Interviewer: A leucine on a helix of the ribonuclease VapC offers a hydrophobic foothold amid charged residues. This cyanobacterial VapC is our target, and the binder is a 74-residue miniprotein.

The target sequence: MGYLLDTNMVTAILKENPKVTNQLESLNRQNEEVFISGITYYEIERGLLAVKAVKKLSDFEKFLKKYQILLLDDMAIFQKASEIYADLKQRGLPIQDADIFIAATATIHNLIVVSHDSDLLRIKELQLEDWLQEELN

The starting binder: MGEEGRRYVRVLEAHPELELARALLAQARANEARHERKAANPSLDPRDRRRYARWAANMRALREYLERWLAENS

The two are predicted to dock like this:
């Protein structure tokens, strides 16, 4: 089973968040595939360039050497994204287009989305994990 | 049910629809089963197996909540 990290999860990895980093290392030990979307690449790259974060850009380049980028290169992804958008709009539960494309990419590739965004729970049949959840007790 | 489970509940409380509750229940069931499979895998590091066991228990509590909710609202 493969995994698709959303933008916030990659950002957490770049900030060395131990919960996310430990889970990513666990997946590597299990020989699980881990991907990011071209959308996530764009969102992180534009943000780092905007603030001229040279060290974080270097860290991001090292990350990209380890994990493949899945592009929006199949019309099936756009068709699925359109279906997700239409369903959410009909139910009055809109979410951002970036999240819709990440969910569509994961669905077409049969991947688990890794995200802390509760809005993604609204997408029917999406496989979803949250590596940032707190264990309170 | 833990914080991940509380996220599901907050979504349903904001939008108390039968169709949404069924979708959330399907997600909780899938997550519980996936975590249980990982927790039972002897090839995984014991630290990983313990984490998956905790996550499975959290999803089980959420599944039971959603099943009760649907029984009362269907």
């Amino acid at each position: 089973m493969g995994y698709l990290l959303d933008t916030n999860m990659v950002t957490a990895i770049l900030k060395e968040n131990p919960k996310v980093t430990n889970q990513l290392e666990s997946l590597n030990r299990q020989n699980e595939e881990v991907f990011i979307s071209g959308i996530t690449y764009y969102e992180i790259e534009r943000g780092l360039l905007a603030v001229k974060a040279v060290k974080k850009l270097s860290d991001f380049e090292k990350f990209l050497k380890k994990y493949q980028i899945l592009l929006l290169d199949d019309m099936a992804i756009f068709q699925k994204a359109s279906e997700i958008y239409a369903d959410l709009k009909q139910r009055g539960l809109p979410i951002q287009d970036a999240d819709i494309f990440i969910a569509a990419t994961a669905t077409i590739h049969n991947l688990i989305v890794v995200s802390h965004d509760s809005d993604l729970l609204r997408i029917k049949e999406l496989q979803l994990e949250d590596w940032l959840q707190e264990e309170l007790n | 049910m833990g914080e991940e489970g509380r996220r599901y509940v907050r979504v349903l409380e904001a939008h108390p629809e039968l169709e949404l509750a069924r979708a959330l229940l399907a997600q909780a069931r899938a997550n519980e089963a996936r975590h249980e499979r990982k927790a039972a895998n002897p090839s995984l590091d014991p630290r990983d197996r313990r984490r998956y066991a905790r996550w499975a228990a959290n999803m089980r509590a959420l599944r039971e909540y959603l099943e009760r909710w649907l029984a009362e609202n269907s």

How do they meet?

Designer: That leucine, target Leu121, lies against the binder's first and second helices, while the third helix reaches target Gln23 and Ser26. All structures here, and all verdicts on whether an edit helps, harms or maintains binding, are computed rather than measured. Each mutant is built on and compared with the best binder so far, the template.

Interviewer: What does H15D do?

Designer: It ranks far lower. Binder His15, in the loop after the first helix, rests against target Leu93. The mutant has no reliable pose, so I can only infer that a short, charged aspartate suits that hydrophobic neighbour poorly.

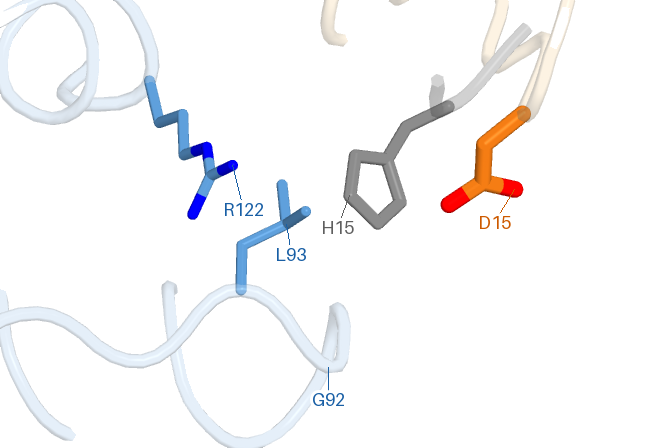
H15D laid onto the template's pose near target Gly92, Leu93 and Arg122, with the old side chain gray, the new one orange and target residues blue. In every panel, a dashed line is a polar contact in that particular model; the text counts only contacts that most of the models share.

Interviewer: And R34Y/R51Q?

Designer: The pair underperforms in silico. Binder Arg34, on the second helix, touches target Ile112 and forms a salt bridge with Glu129, while binder Arg51, on the third, hydrogen-bonds to target Gln23. Both positive charges disappear and the mutant's placement is uncertain, so neither edit can be singled out.

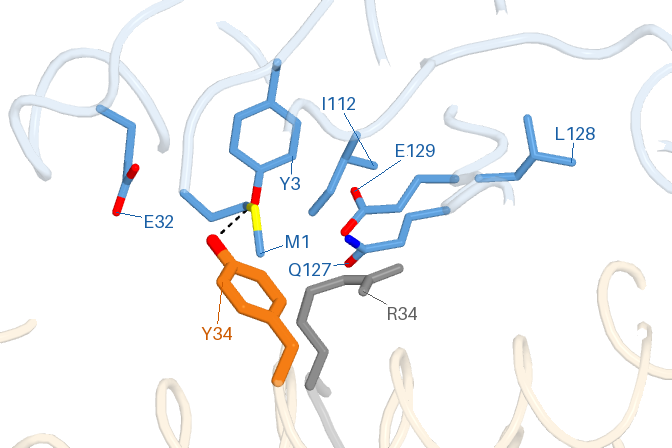
R34Y with target residues including Ile112 and Glu129.

Interviewer: How does H15A/L24W fare?

Designer: Predicted binding is reduced. Alanine removes the binder ring that meets target Leu93, and tryptophan replaces binder Leu24, which sits on the second helix against target Leu121. Lost packing or crowding could be responsible, but there is no dependable pose to distinguish them.

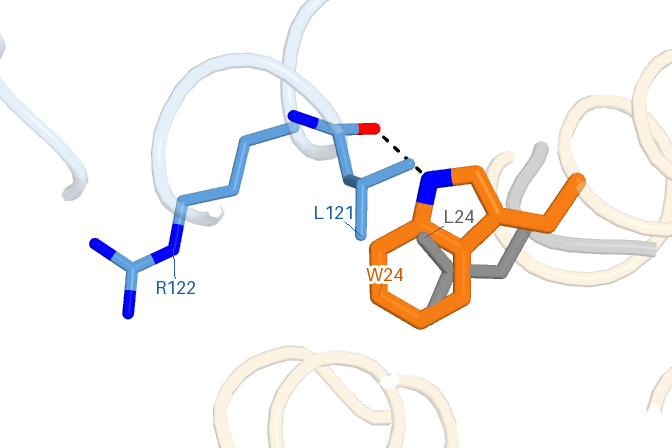
L24W beside target Leu121 and Arg122.

Interviewer: What about R51K?

Designer: It ranks far higher and becomes the template. Binder Lys51 keeps the hydrogen bond to target Gln23 and adds one to Ser26, so the shorter cation may fit this polar patch better. Farther away, binder Glu17 and Glu19 gain salt bridges to target Arg122 and Arg91, respectively, although binder Arg7 loses some contacts.

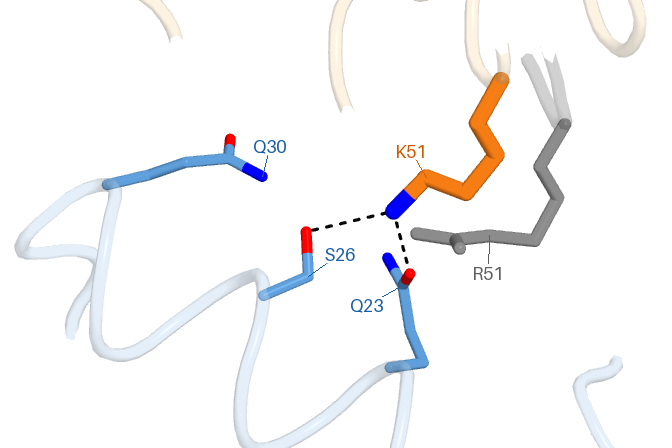
R51K with target Gln23, Ser26 and Gln30.

Interviewer: And Y52K, next door?

Designer: Predicted binding is essentially unchanged, and the template stays. Binder Tyr52 hydrogen-bonds to target Gln23 and Gln30 and leans on the latter. Lysine retains only the bond to Gln23, suggesting that the other contacts are dispensable or offset by shifts elsewhere.

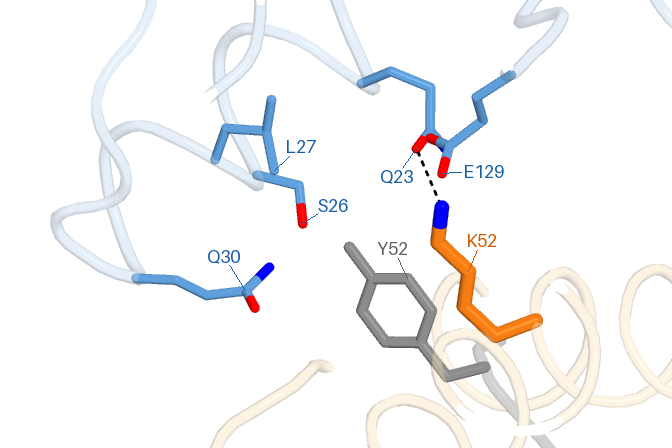
Y52K with target residues including Gln23 and Gln30.

Interviewer: What happens with R47E?

Designer: It underperforms badly in silico. Binder Arg47, on the third helix, lies close to target Arg29, so reversing its charge looks attractive on paper. Yet the mutant cannot be placed with confidence, and the contacts do not explain why.

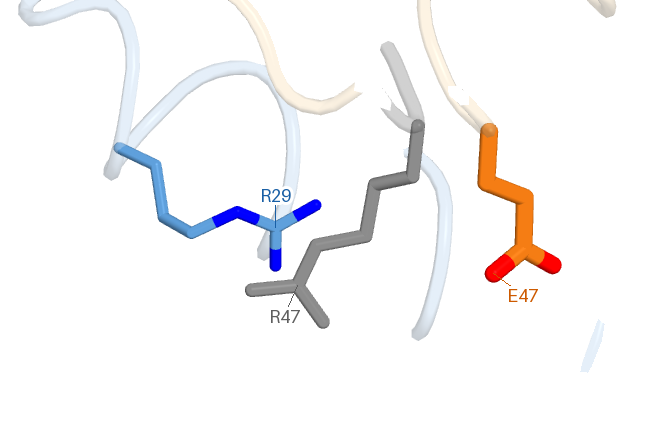
R47E beside target Arg29.

Interviewer: How about V11D/Y52H?

Designer: Predicted binding falls sharply, leaving no trustworthy pose. Binder Val11, on the first helix, sits against target Leu121, where burying an aspartate would probably be costly. Histidine might also disrupt binder Tyr52's bonds to target Gln23 and Gln30, and the effects cannot be separated.

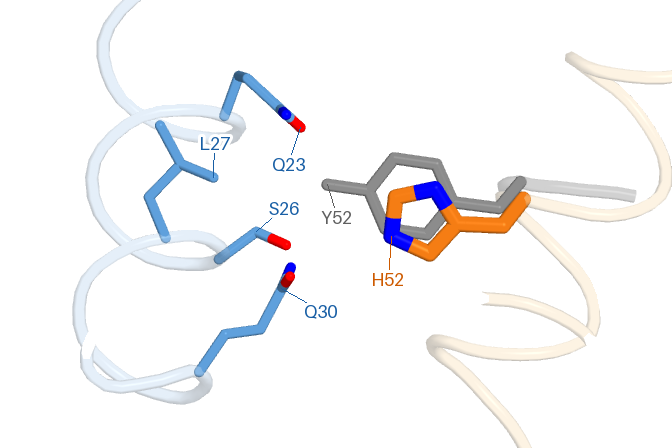
Y52H laid onto the template's pose near target Gln23, Ser26, Leu27 and Gln30.

Interviewer: What does K38R give?

Designer: A lower rank. Binder Lys38, on the second helix, hydrogen-bonds to target Gln30 and pairs with Glu32. Arginine turns instead to target Tyr3 and Glu129. The charge is the same, so the size or shape of the side chain seems to matter.

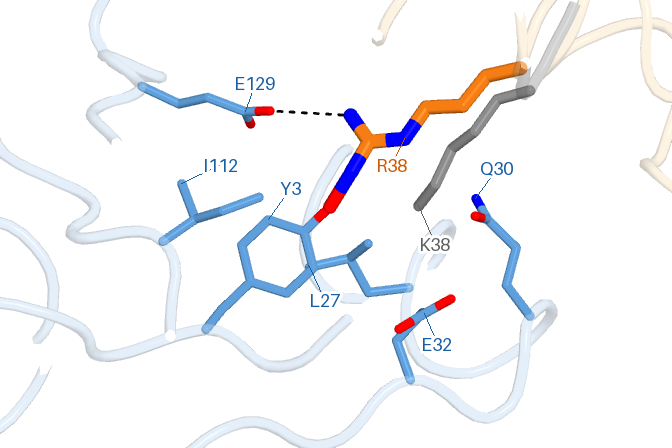
K38R with target residues including Tyr3, Gln30, Glu32 and Glu129.

Interviewer: And G2W?

Designer: It ranks about level and is not kept. Binder Gly2, at the start of the chain, has no lasting contact, and tryptophan only grazes target Gln133, Glu134 and Glu135. This polar stretch probably gives a large ring little to settle into.

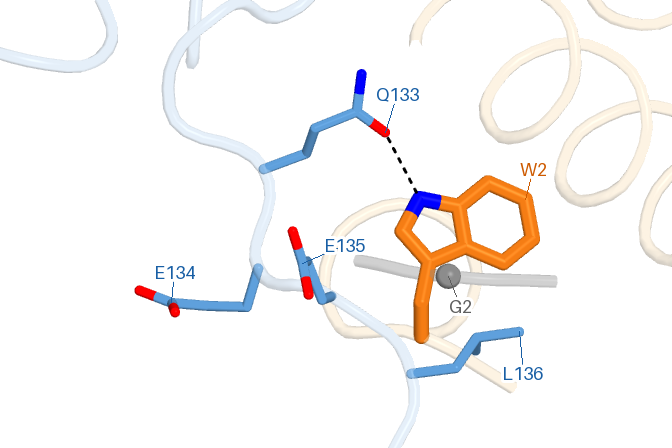
G2W, with the old binder laid onto the new pose, near target Gln133, Glu134, Glu135 and Leu136.

Interviewer: What about E4L?

Designer: It is predicted to impair binding. Binder Glu4, on the first helix, lies against target Asp130 and Gln133 and hydrogen-bonds to the Asp130 backbone. Leucine touches target Leu128 and Asp130 and bonds to Gln133 through its own backbone, but its side chain cannot hydrogen-bond. The salt bridges from binder Glu17 and Glu19 also vanish, so the cost may not be purely local.

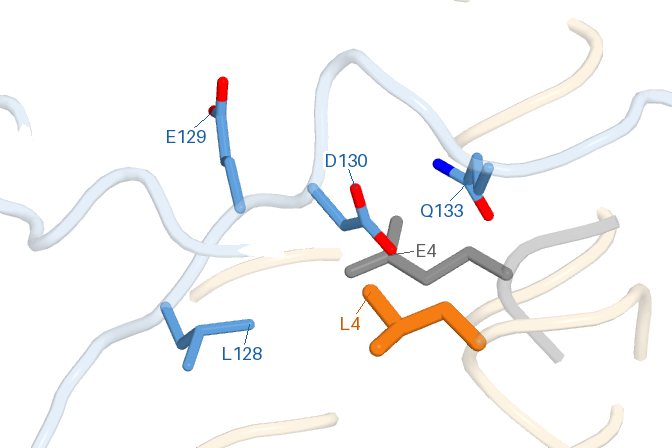
E4L with target Leu128, Glu129, Asp130 and Gln133.

Interviewer: How does D48W compare?

Designer: It ranks far below the template. Binder Asp48, on the third helix, hydrogen-bonds to target Ser26 and forms a salt bridge with Arg29. No convincing pose emerges with tryptophan, plausibly because a bulky neutral ring cannot stand in for a compact acid.

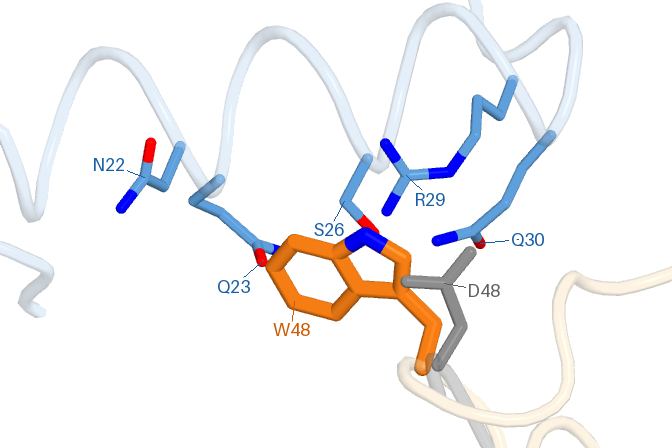
D48W laid onto the template's pose, with target residues including Ser26 and Arg29.

Interviewer: And K38R/D48T?

Designer: This mutant underperforms in silico. Binder Thr48 merely brushes target Ser26 and Arg29, giving up aspartate's bonds. Binder Arg38 here keeps the links to target Gln30 and Glu32 and adds Tyr3. Since K38R ranks lower by itself, threonine's share is unclear.

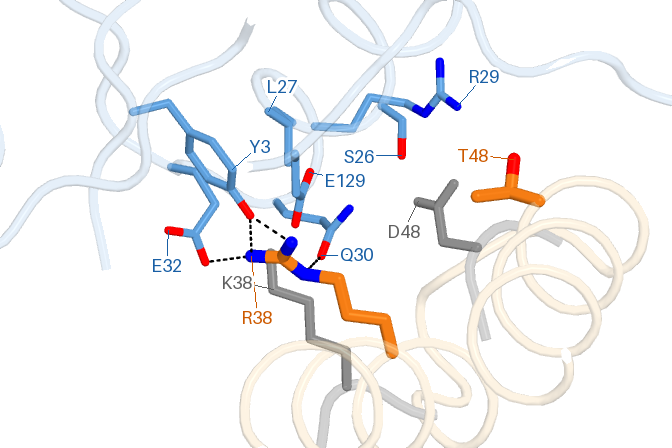
K38R/D48T with target residues including Tyr3, Ser26, Arg29, Gln30 and Glu32.

Interviewer: Where does R47Q/K51L rank?

Designer: Far below the template. Glutamine removes binder Arg47's positive charge from beside target Arg29, and leucine has no polar tip to make binder Lys51's hydrogen bonds to target Gln23 and Ser26. Losing those bonds is a plausible cause. However, the pose is uncertain, and replacing Arg47 with glutamate is also very costly, so either edit could be responsible.

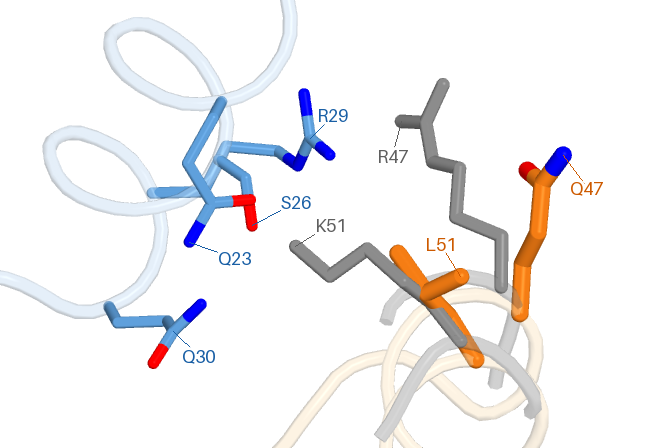
R47Q/K51L laid onto the template's pose near target Gln23, Ser26, Arg29 and Gln30.

Interviewer: What does A23S do?

Designer: It is predicted to improve binding and joins R51K in the template. Binder Ala23, on the second helix, scarcely reaches target Leu121, whereas serine rests against target Lys124, as binder Glu19 now does too. A small polar group may suit that charged edge, though no hydrogen bond from the serine appears.

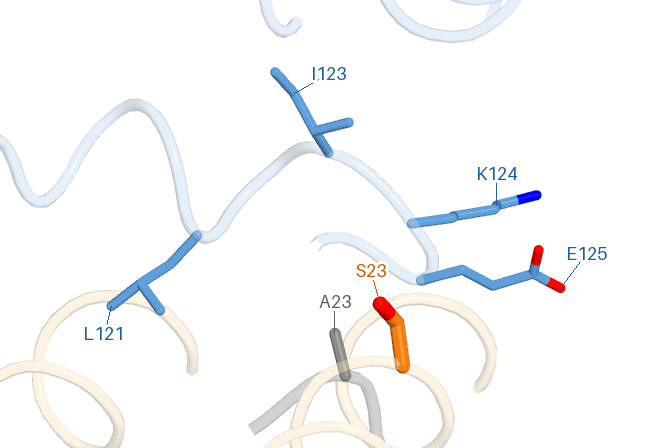
A23S with target Leu121, Ile123, Lys124 and Glu125.

Interviewer: And E3K/Q27K?

Designer: The pair outperforms the template in silico, and both edits are carried forward. Binder Gln27, on the second helix, bonds to the backbone of target Leu121 and touches Leu126. Lysine instead lies along Leu121 and bonds to the backbones of target Ile123 and Leu126, a natural arrangement for a hydrocarbon stem tipped with a hydrogen-bond donor. Binder position 3, on the first helix, only skims the target's acidic tail before and after, but its charge reversal could help, so neither edit earns sole credit.

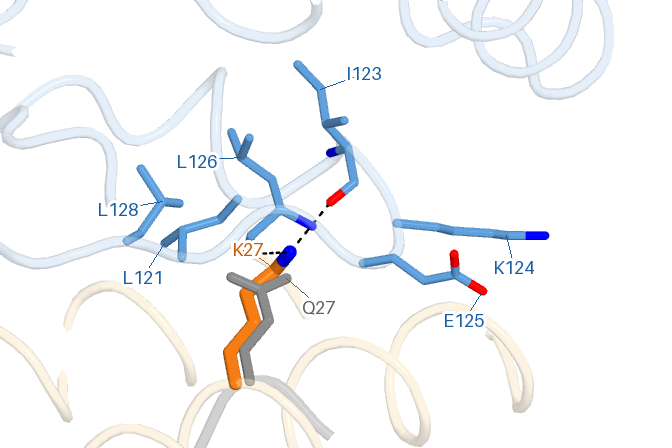
Q27K with target residues including Leu121, Ile123 and Leu126.

Interviewer: What happens with L24G?

Designer: Predicted binding is reduced. Glycine gives up binder Leu24's contact with target Leu121, and binder Val11 and Lys27 lose their packing there as well. I infer that Leu24 supports the whole hydrophobic cluster, and glycine may also loosen the helix.

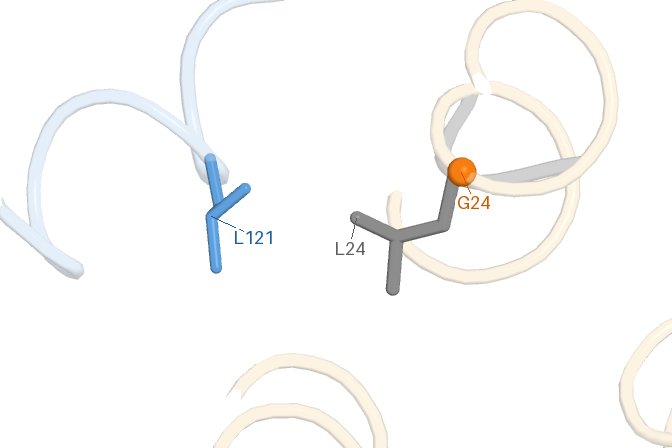
L24G beside target Leu121.

Interviewer: How about E4R?

Designer: It ranks lower. Like binder Glu4 in this template, arginine touches and hydrogen-bonds to target Gln133, while it trades packing against target Asp130 for a bond to its backbone. Those contacts look reasonable and leave the drop unexplained.

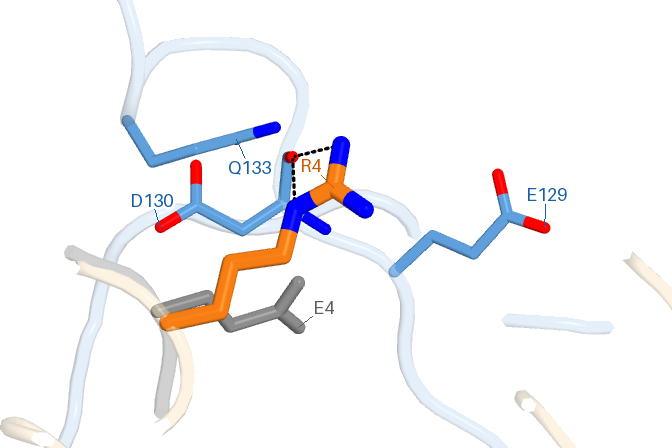
E4R with target Glu129, Asp130 and Gln133.

Interviewer: And S23K?

Designer: It is predicted to impair binding. Binder Lys23 keeps serine's contact with target Lys124 and gains a salt bridge to target Asp87, but comes close to the target's positive Arg91. Binder Val11 also slips off target Leu121. Repulsion and lost packing may outweigh the new bridge.

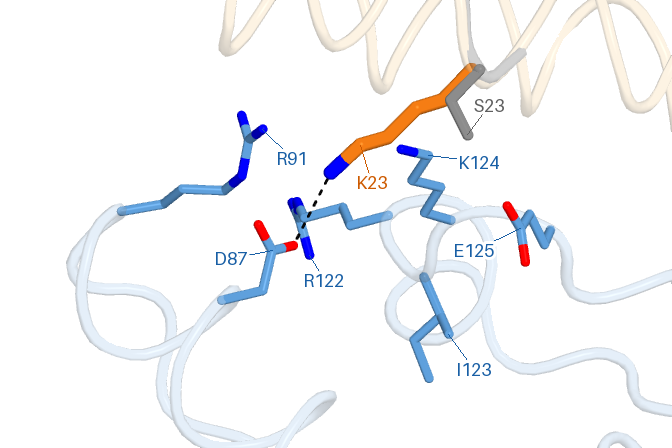
S23K with target residues including Asp87, Arg91 and Lys124.

Interviewer: What does L62A do?

Designer: It performs about the same in silico, so the template stands. Neither leucine nor alanine at this spot on the binder's third helix makes sustained contact with the target, which probably explains the tolerance.

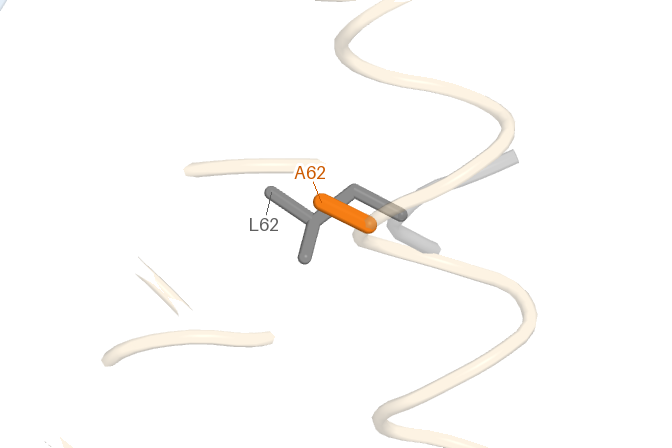
L62A, with no target residue close enough to be drawn.

Interviewer: Which design ranks highest overall?

Designer: The template carrying E3K/A23S/Q27K/R51K. It ranks far above the starting binder, and its interface is predicted with confidence.

Its sequence: MGKEGRRYVRVLEAHPELELARSLLAKARANEARHERKAANPSLDPRDRRKYARWAANMRALREYLERWLAENS

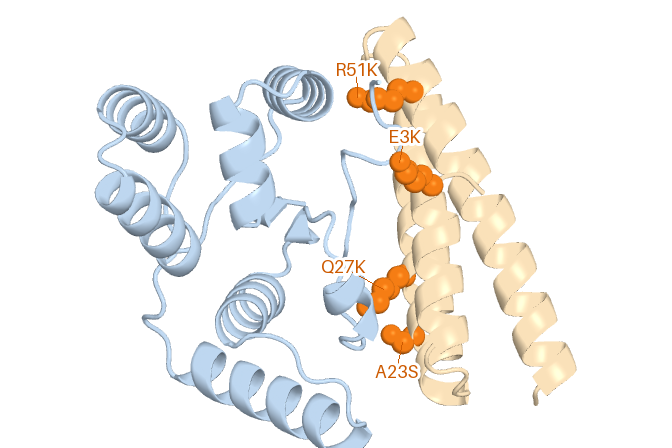
The whole final complex, with the target pale blue, the binder pale orange and the side chains that differ from the start as orange spheres.

Interviewer: So what does this target want from a binder?

Designer: The predictions favor a hydrophobic cluster around target Leu121, formed by binder Tyr8, Val11, Leu24 and the stem of Lys27, whose tip bonds to the target backbone. Nearby, they favor binder His15 against target Leu93 and a small polar serine at binder position 23 beside target Lys124.

Much of the remaining modelled interface is polar. On the first helix, binder Glu4 bonds to target Gln133, and binder Arg7 pairs with target Asp130. On the second, binder Asn31 bonds to the backbone of target Leu128, while binder Arg34 and Lys38 pair with target Glu129 and Glu32. On the third, the compact acid Asp48 meets target Ser26 and Arg29, binder Lys51 and Tyr52 bond to target Gln23, and binder Trp55 rests on target Trp131. Lysine ranks above arginine at binder positions 38 and 51, whereas positions 2, 52 and 62 each tolerate the one edit made there alone.

Interviewer: And what should a binder avoid?

Designer: The predictions disfavor aspartate at binder position 15, lysine at 23, glycine at 24, a bulky ring at 48, and leucine or arginine in place of Glu4. Aspartate at 11, tryptophan at 24 and leucine at 51 are suspect too, though each appears only alongside another edit. Charge matching alone is a poor guide, since the predictions favor keeping binder Arg47 over glutamate even beside target Arg29.